Engineer: How does a small protein grip a surface that combines a strand's polar backbone, greasy side chains and charged groups? That is the problem at this site on a pyruvate/ketoisovalerate oxidoreductase catalytic domain-containing protein from Desulfarculaceae.

The target sequence is: MSRLEWQAVVAGVGGQGVLFVSRALSTAVEPKAGSILISEVHGMAQRGGAVVSHLKAGPFSGPLVSPGQADLLLALDPGEAVRNLSYLVEGGWLVVNAPDLDFLSPKARKALASFGARVLTVPAVQLAGQAGARKGANVVLLGAAAAGGALPVSMAELEAAICDGQPRARAEANRKLLALGAEAAAQV

The starting 68-residue minibinder is: DFIEMLESALEELYKLFDEEELKKELEKLKKEVKEGKKKVILRFHGKNFTITIEVDYKKQTIELIIIL

A model of the two together, with the target as the first chain:
């Protein structure tokens, strides 16, 4: 059987739970890929607390995703989406915590479309906040990515990766957040 | 500030890789940075994972490499 080869970049700022997302994705894809490498960089001087995590599932070498090689750019912060767009493979997925693409210049929007990118915008902070779980925007965005078809795993596989082995209350809360993301993706 | 960023990153890491020996090594690394070391590298071999952490105060960067 062929093993999954998949690369993702997860980008945000400190406190947004970037590593949680990378770990959840790695857990979900590991059965299909067999090997996982996560490389995460925190930079204060250049981007005011930017956090960029590179996930490589499969037989890839080297710590970072090369430009143009990411199957998914999952951005918890729209500014970090802009700064990391060059990682995205032609035809790859951009999933971003934003209500729309207004954070992109008209030129950047045109370039993204010409690149054949598949785009999912989700106001994840707003949705998590409305559910009383402000800090769960990262899980909302993951749910949207799964339901929107941006991940190489099903919603059930992602849910298991996040919830198995967790206290019942935490698992229940995360299931709600995943569902909010799925609902948001369905309306796009 | 960079020390706050380091503390936040290490707290998140410990929550996801909950091994007591890792916690001890992370506290040691944090102490070394607070004591003025400009570059600190930690390699940790857990039960099912390997973590390498490089903290560079001059560059204001923290790099994590995690092998699962």
């Amino acid at each position: 059987m062929s093993r999954l080869e998949w690369q993702a970049v997860v980008a945000g700022v400190g406190g947004q739970g970037v590593l949680f997302v990378s770990r959840a994705l790695s857990t979900a894809v590991e059965p299909k890929a067999g090997s996982i490498l996560i490389s995460e960089v925190h930079g204060m001087a250049q981007r005011g607390g930017a956090v960029v995590s590179h996930l490589k599932a499969g037989p890839f070498s080297g710590p970072l995703v090369s430009p143009g090689q990411a199957d998914l750019l999952l951005a918890l912060d729209p500014g970090e989406a802009v700064r990391n767009l060059s990682y995205l493979v032609e035809g790859g997925w951009l999933v971003v915590n934003a209500p729309d693409l207004d954070f992109l210049s008209p030129k950047a929007r045109k370039a993204l479309a010409s690149f054949g990118a598949r785009v999912l915008t989700v106001p994840a902070v707003q949705l998590a906040g409305q559910a009383g779980a402000r800090k769960g925007a990262n899980v909302v965005l993951l749910g949207a990515a799964a339901a929107g078809g941006a991940l190489p795993v099903s919603m059930a596989e992602l849910e298991a990766a996040i919830c198995d082995g967790q206290p019942r209350a935490r698992a229940e809360a995360n299931r709600k957040l995943l569902a909010l993301g799925a609902e948001a993706a369905a309306q796009v | 500030d960079f020390i706050e960023m380091l503390e936040s990153a290490l707290e998140e890491l410990y929550k996801l890789f909950d091994e007591e020996e890792l916690k001890k090594e992370l506290e040691k690394l944090k102490k070394e940075v607070k004591e003025g070391k400009k570059k600190v590298i930690l390699r940790f071999h857990g039960k099912n994972f390997t973590i390498t952490i490089e903290v560079d105060y001059k560059k204001q960067t923290i790099e994590l490499i995690i092998i699962l």

Analyst: Every structure and outcome here is computed, and none has been checked by experiment. The binder's third strand forms backbone hydrogen bonds with target Ile36, Ile38, Glu40, His42 and Met44. Its first helix and the following loop lie against Leu19, Phe20 and Arg23 on a target helix, while binder Met5 reaches the region around target His42.

Engineer: The first round changes methionine 5 to glycine and glutamate 12 to serine, both in the binder's first helix. What happens?

Analyst: The modelled interaction gets far weaker, and the binder has no reliable placement. Met5 had rested against target His42, Gly43 and Met44, while Glu12 hydrogen-bonded to the backbone of target Leu19 and Phe20. Shorter residues probably cannot reach these partners, and glycine may loosen the helix. The starting design remains the current lead.

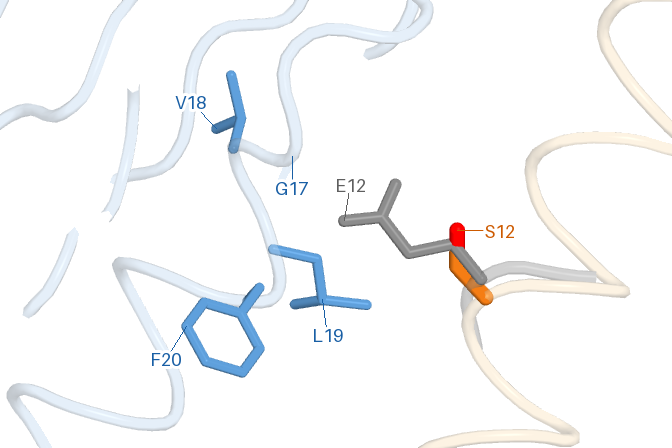
Glutamate 12 to serine is shown with the old side chain gray, the new one orange, and target Gly17, Val18, Leu19 and Phe20 blue. Only one of the repeated predictions is pictured each time, with dashes for its possible hydrogen bonds; the description keeps to bonds found in a majority of the models.

Engineer: What about aspartate 1 to isoleucine, leucine 16 to isoleucine and isoleucine 66 to methionine?

Analyst: This variant is predicted to bind far worse, again without a dependable pose. Helical Leu16 had covered target Leu19, Phe20 and Arg23, Ile66 in the third strand lay against target Ile38, and Asp1 only grazed target Met44. Reshaping the hydrophobic side chains may spoil the fit, but no single mutation can be blamed.

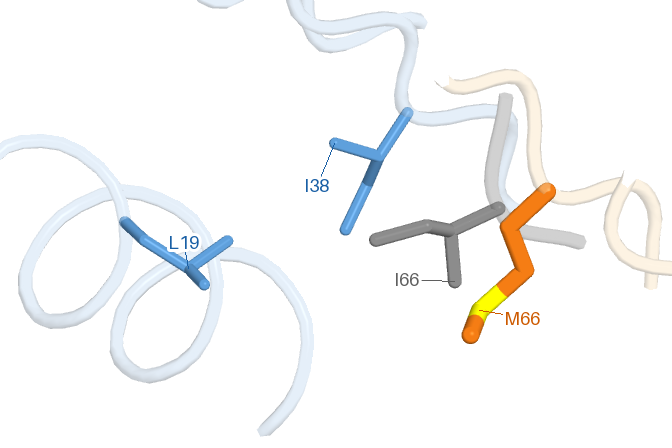
Isoleucine 66 to methionine appears beside target Leu19 and Ile38.

Engineer: And phenylalanine 2 to leucine, paired with leucine 16 to isoleucine?

Analyst: The pair is predicted to impair binding. Ile16 keeps target Leu19 and Arg23 but misses Phe20, perhaps because it branches closer to the backbone. Position 2 loses its faint touch on target Met44, and binder Ile62 and Leu64 stop packing against target His42 and Glu40, respectively.

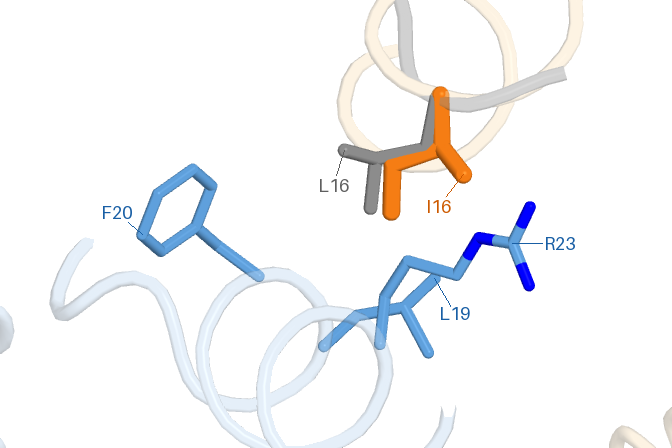
Leucine 16 to isoleucine is drawn with target Leu19, Phe20 and Arg23.

Engineer: Next come aspartate 1 to serine and, in the second strand, glutamate 54 to threonine.

Analyst: These are predicted to be helpful, and both enter the current lead. Ser1 brushes target Met44 just as aspartate did, and position 54 has no lasting target contact either way. The binder sheds negative charge, but the contacts do not explain the gain.

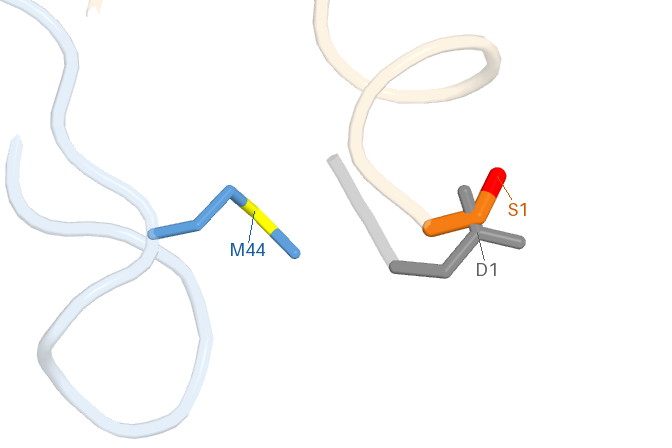
Aspartate 1 to serine is shown near target Met44.

Engineer: How do isoleucine 66 to valine and leucine 68 to phenylalanine fare at the end of the third strand?

Analyst: Predicted binding is much worse. Leu68 had packed against target Ile36, and Phe68 adds Arg23, Ser26 and Ile38, but its backbone bond to Ile36 disappears. Val66 keeps its backbone bond to target Ile38 without the packing. Elsewhere, binder Ile67 gains target Leu37 and binder Glu12 leaves target Leu19. The new contacts apparently fail to offset the losses.

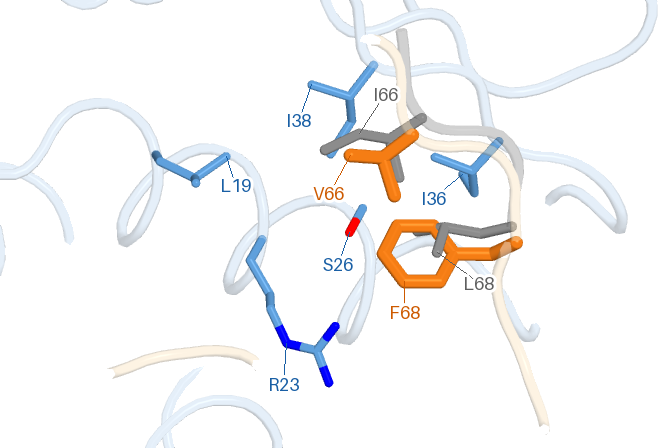
Leucine 68 to phenylalanine and isoleucine 66 to valine appear with target Leu19, Arg23, Ser26, Ile36 and Ile38.

Engineer: Suppose those two mutations come with isoleucine 67 to lysine.

Analyst: That set is also predicted to be very harmful. Phe68 now retains the backbone bond to target Ile36, and Lys67 leans on target Leu37. However, Val66 again lacks packing against target Ile38, and binder Phe17 loses target Arg23. Keeping the strand paired seems insufficient here.

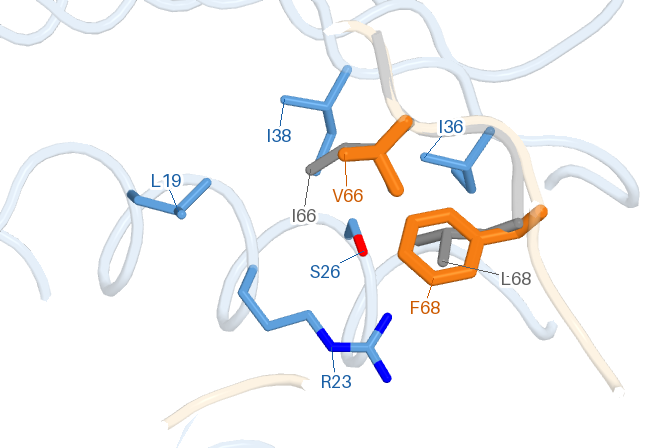
Target Leu19, Arg23, Ser26, Ile36 and Ile38 are drawn around leucine 68 to phenylalanine and isoleucine 66 to valine.

Engineer: What if isoleucine 66 to valine comes with glutamine 60 to glutamate, at the strand's other end?

Analyst: The modelled interaction weakens sharply. Glu60 preserves glutamine's backbone bond and packing with target Met44, while Val66, a carbon shorter than isoleucine, gives up packing against target Ile38. That loss may matter in this design, though the added charge could too.

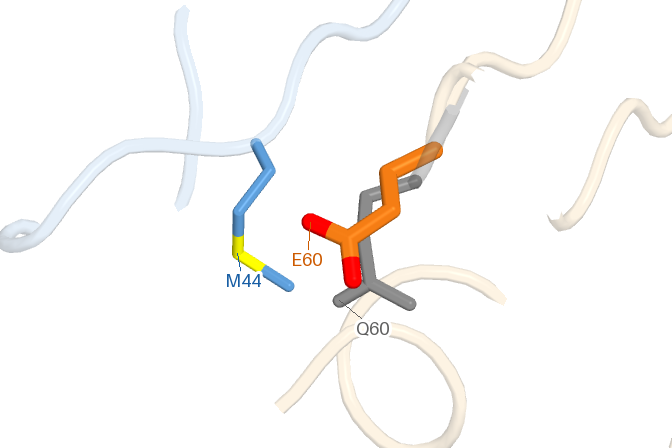
Glutamine 60 to glutamate is shown beside target Met44.

Engineer: Another round combines phenylalanine 2 to leucine, leucine 13 to isoleucine and leucine 64 to histidine.

Analyst: It is predicted to impair binding severely, leaving the pose uncertain. In the current lead, helical Leu13 meets target Leu19, Phe2 skims target Met44, and Leu64 pairs with and rests against target Glu40. A polar histidine midway along the binding strand may be costly to bury, but its effect is not isolated.

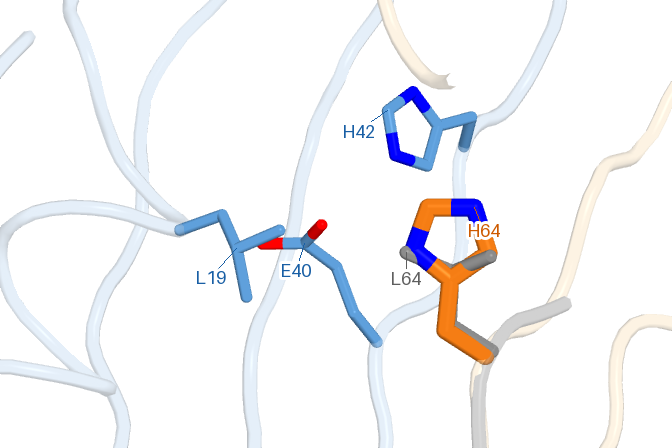
Leucine 64 to histidine appears with target Leu19, Glu40 and His42.

Engineer: How about glutamate 12 to glycine, phenylalanine 17 to tyrosine and isoleucine 67 to valine?

Analyst: The result is predicted to bind worse. In the loop, Tyr17 keeps the packing against target Arg23 and adds a hydrogen bond to it. But Gly12 hardly reaches target Leu19, which glutamate had leaned on, and binder Ile62 loses its packing with target His42. Position 67 stays peripheral. Glycine's flexibility in a helix may outweigh the new bond.

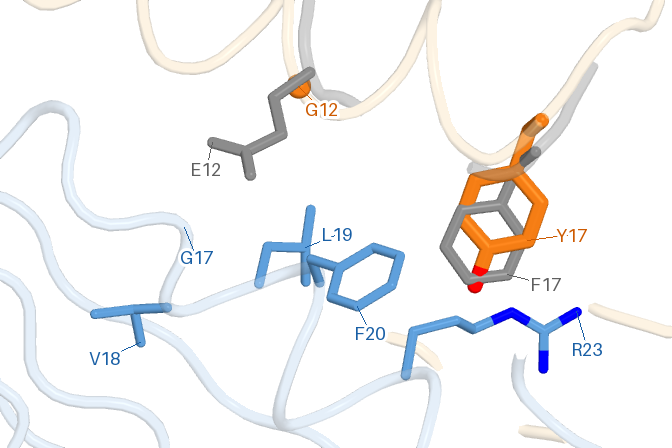
Glutamate 12 to glycine and phenylalanine 17 to tyrosine are shown with target Gly17, Val18, Leu19, Phe20 and Arg23.

Engineer: What follows from phenylalanine 17 to serine, isoleucine 62 to valine and leucine 68 to arginine?

Analyst: A much weaker modelled interaction. Ser17 lets go of target Arg23, Val62 keeps only its backbone bond to target His42, and binder Leu16 loses target Leu19 and Phe20. Arg68 trades packing against target Ile36 for hydrogen bonds to Ser26 and Thr27. Such bonds compete with water and probably cannot replace so much hydrophobic contact.

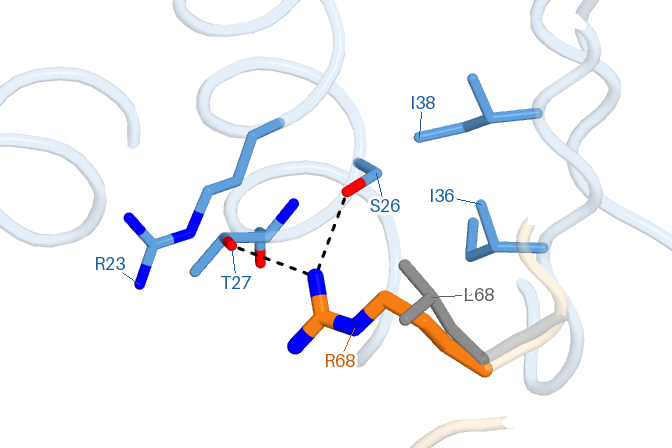
Leucine 68 to arginine is drawn with target Arg23, Ser26, Thr27, Ile36 and Ile38.

Engineer: And phenylalanine 2 to tyrosine, isoleucine 67 to arginine and leucine 68 to tyrosine?

Analyst: They are predicted to be harmful together. Tyr68 keeps target Ile36, spreads onto Ile38 and Arg23, and hydrogen-bonds to that arginine, while Arg67 settles against target Leu37. Yet Tyr2 loses the light touch on target Met44, and binder Ile62 stops packing against target His42. These contacts do not clearly account for the decline.

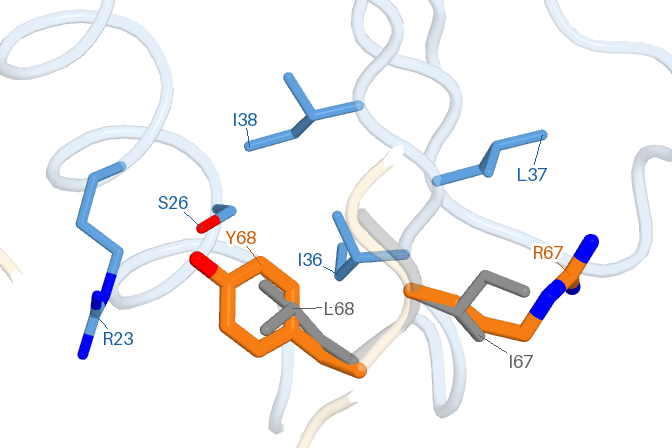
Leucine 68 to tyrosine and isoleucine 67 to arginine appear beside target Arg23, Ser26, Ile36, Leu37 and Ile38.

Engineer: What about alanine 9 to tyrosine in the first helix, with threonine 61 to glutamate and leucine 68 to phenylalanine?

Analyst: The modelled interaction gets far stronger, and all three join the current lead. Ala9 scarcely reached target His42, whereas Tyr9 lies against Leu19, Glu40 and His42 and hydrogen-bonds to Glu40. Phe68 covers target Arg23, Ser26, Ile36 and Ile38 with its backbone bond intact, and position 61 remains marginal. Binder Leu64 shifts its packing from target Glu40 to Leu19, binder Ile67 gains target Leu37, and binder Ile62 loses packing with target His42. Both rings bridge the target's helix and strand, which plausibly explains the gain, though neither earns the credit alone.

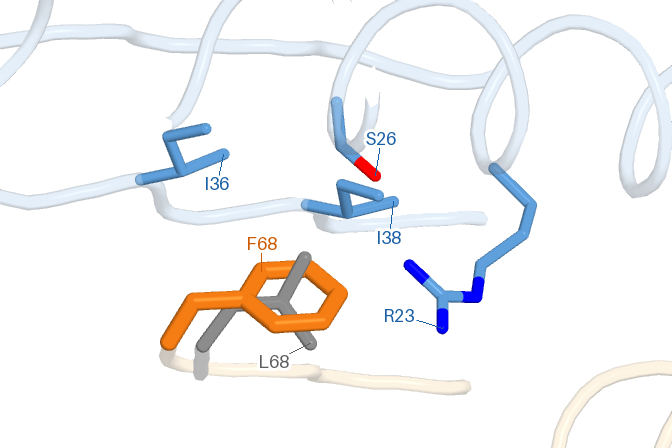
Leucine 68 to phenylalanine is shown with target Arg23, Ser26, Ile36 and Ile38.

Engineer: On that design, what do glutamine 60 to glutamate and glutamate 63 to valine do?

Analyst: They are predicted to be harmless but bring no clear gain, so the current lead stands. Position 60 keeps its backbone bond to target Met44, and position 63 still only grazes target Glu40 and Val41. Neither side chain seems to contribute much here.

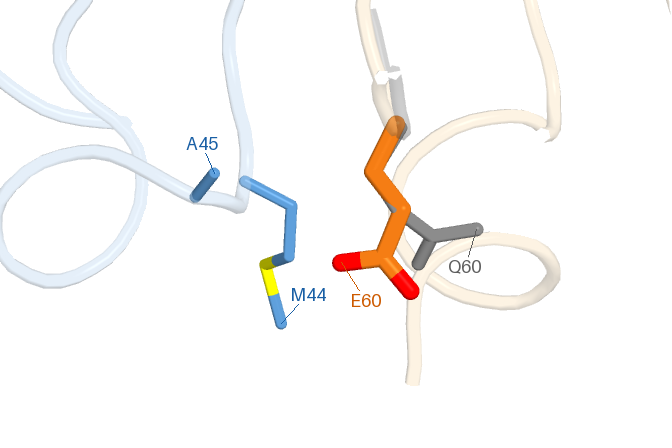
Glutamine 60 to glutamate appears near target Met44 and Ala45.

Engineer: Then leucine 16 to valine with isoleucine 62 to methionine?

Analyst: This pair is predicted to bind far worse. Met62 adds packing against target His42 and Met44, but Val16 misses target Phe20, as isoleucine did. Binder Met5 loses target His42, and binder Glu12 and Leu64 lose target Leu19, with Leu64 returning to target Glu40. Leucine's reach probably matters at 16, and Met62 may also crowd Met5.

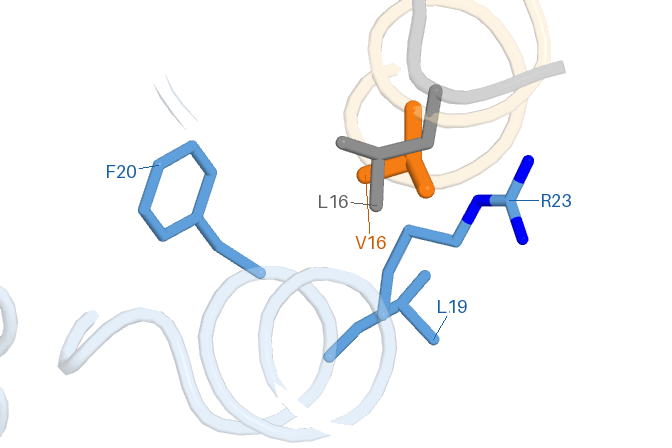
Leucine 16 to valine is drawn beside target Leu19, Phe20 and Arg23.

Engineer: How does a round with leucine 13 to isoleucine, glutamine 60 to glutamate and isoleucine 66 to valine turn out?

Analyst: It is predicted to improve binding and becomes the current lead. Ile13 largely withdraws from target Leu19, Glu60 keeps its backbone bond to target Met44, and Val66 keeps only its backbone bond to target Ile38. Binder Leu16 gains a hydrogen bond from its backbone to target Arg23, perhaps through a small shift of the helix. The same mutations at 60 and 66 were predicted to be very harmful earlier, so their effect appears to depend on their surroundings, possibly Ile13 or the added rings.

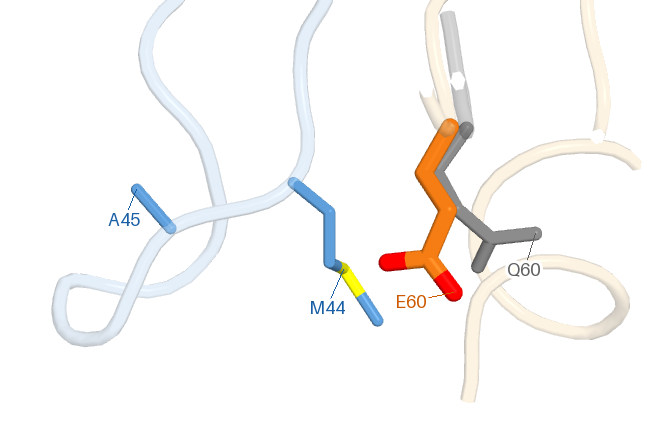
Target Met44 and Ala45 are shown alongside glutamine 60 to glutamate.

Engineer: What happens with methionine 5 to alanine and leucine 16 to aspartate?

Analyst: Predicted binding falls steeply, and no trustworthy pose emerges. Met5 had lain against target His42 and Met44, and Leu16 against target Leu19, Phe20 and Arg23. Alanine offers little surface, and aspartate probably puts a charge against hydrophobic groups, despite the nearby arginine.

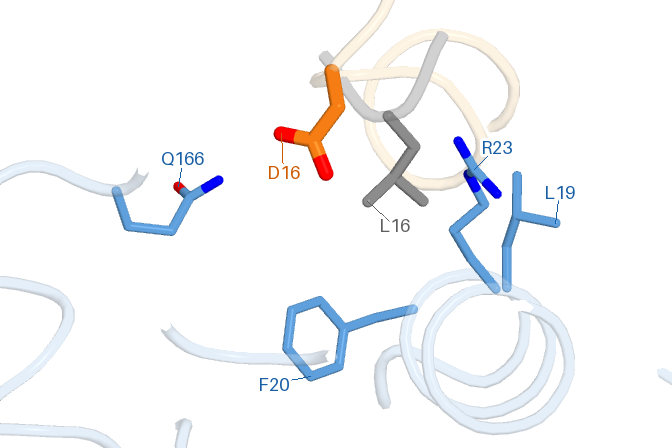
Leucine 16 to aspartate is laid onto the earlier design's pose, with target Leu19, Phe20, Arg23 and Gln166.

Engineer: And phenylalanine 2 to leucine with leucine 64 to alanine?

Analyst: The modelled interaction becomes much weaker. Ala64 retains the backbone bond to target Glu40 but loses target Leu19, and binder Leu16 loses its hydrogen bond to target Arg23. Position 2 brushes target Met44 either way. A gap at 64 is the likelier cause, although every variant carrying Leu2 fares poorly.

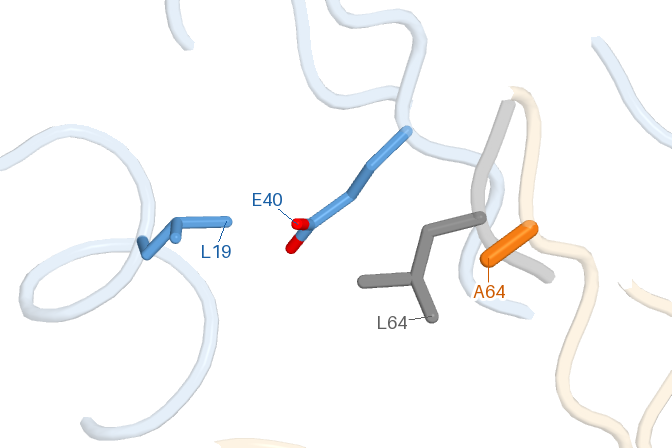
Leucine 64 to alanine appears with target Leu19 and Glu40.

Engineer: Which design comes out best overall?

Analyst: The current lead, which is predicted to bind far better than the start and has a confidently modelled interface. It carries Ser1, Tyr9, Ile13, Thr54, Glu60, Glu61, Val66 and Phe68.

Its sequence is: SFIEMLESYLEEIYKLFDEEELKKELEKLKKEVKEGKKKVILRFHGKNFTITITVDYKKEEIELIVIF

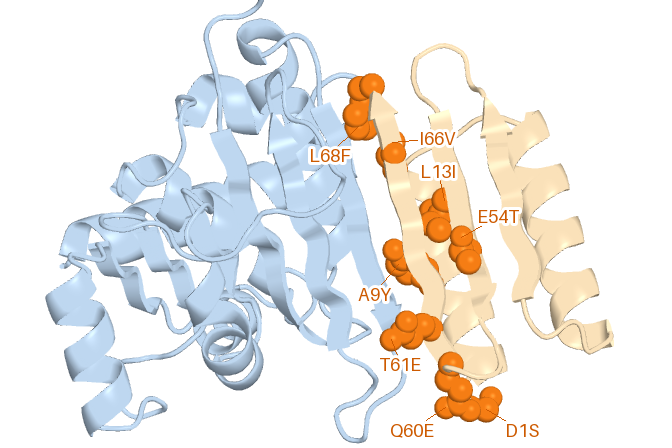
The whole final complex shows the target in pale blue, the binder in pale orange and the side chains that differ from the start as orange spheres.

Engineer: So what does this target want from a binder?

Analyst: The predictions favor a strand whose backbone at positions 60, 62, 64, 66 and 68 pairs with the target from Met44 to Ile36, supported by well-fitted hydrophobic side chains. They favor leucine at 16 for target Leu19, Phe20 and Arg23, leucine at 64 for target Leu19, methionine at 5 for target His42 and Met44, and phenylalanine at 17 for target Arg23. The largest predicted gain comes with tyrosine at 9, bonding to target Glu40, and phenylalanine at 68, over target Ile36 and Ile38, introduced together with Glu61.

They disfavor designs with glycine in the first helix, small residues at 5, 17 or 64, histidine at 64, a charged or beta-branched residue at 16, or hydrogen bonds gained at the expense of packing. Valine at 66 and phenylalanine at 68 each appear in both better and worse designs, and every round combines mutations, so these preferences apply most safely in the setting where they arise.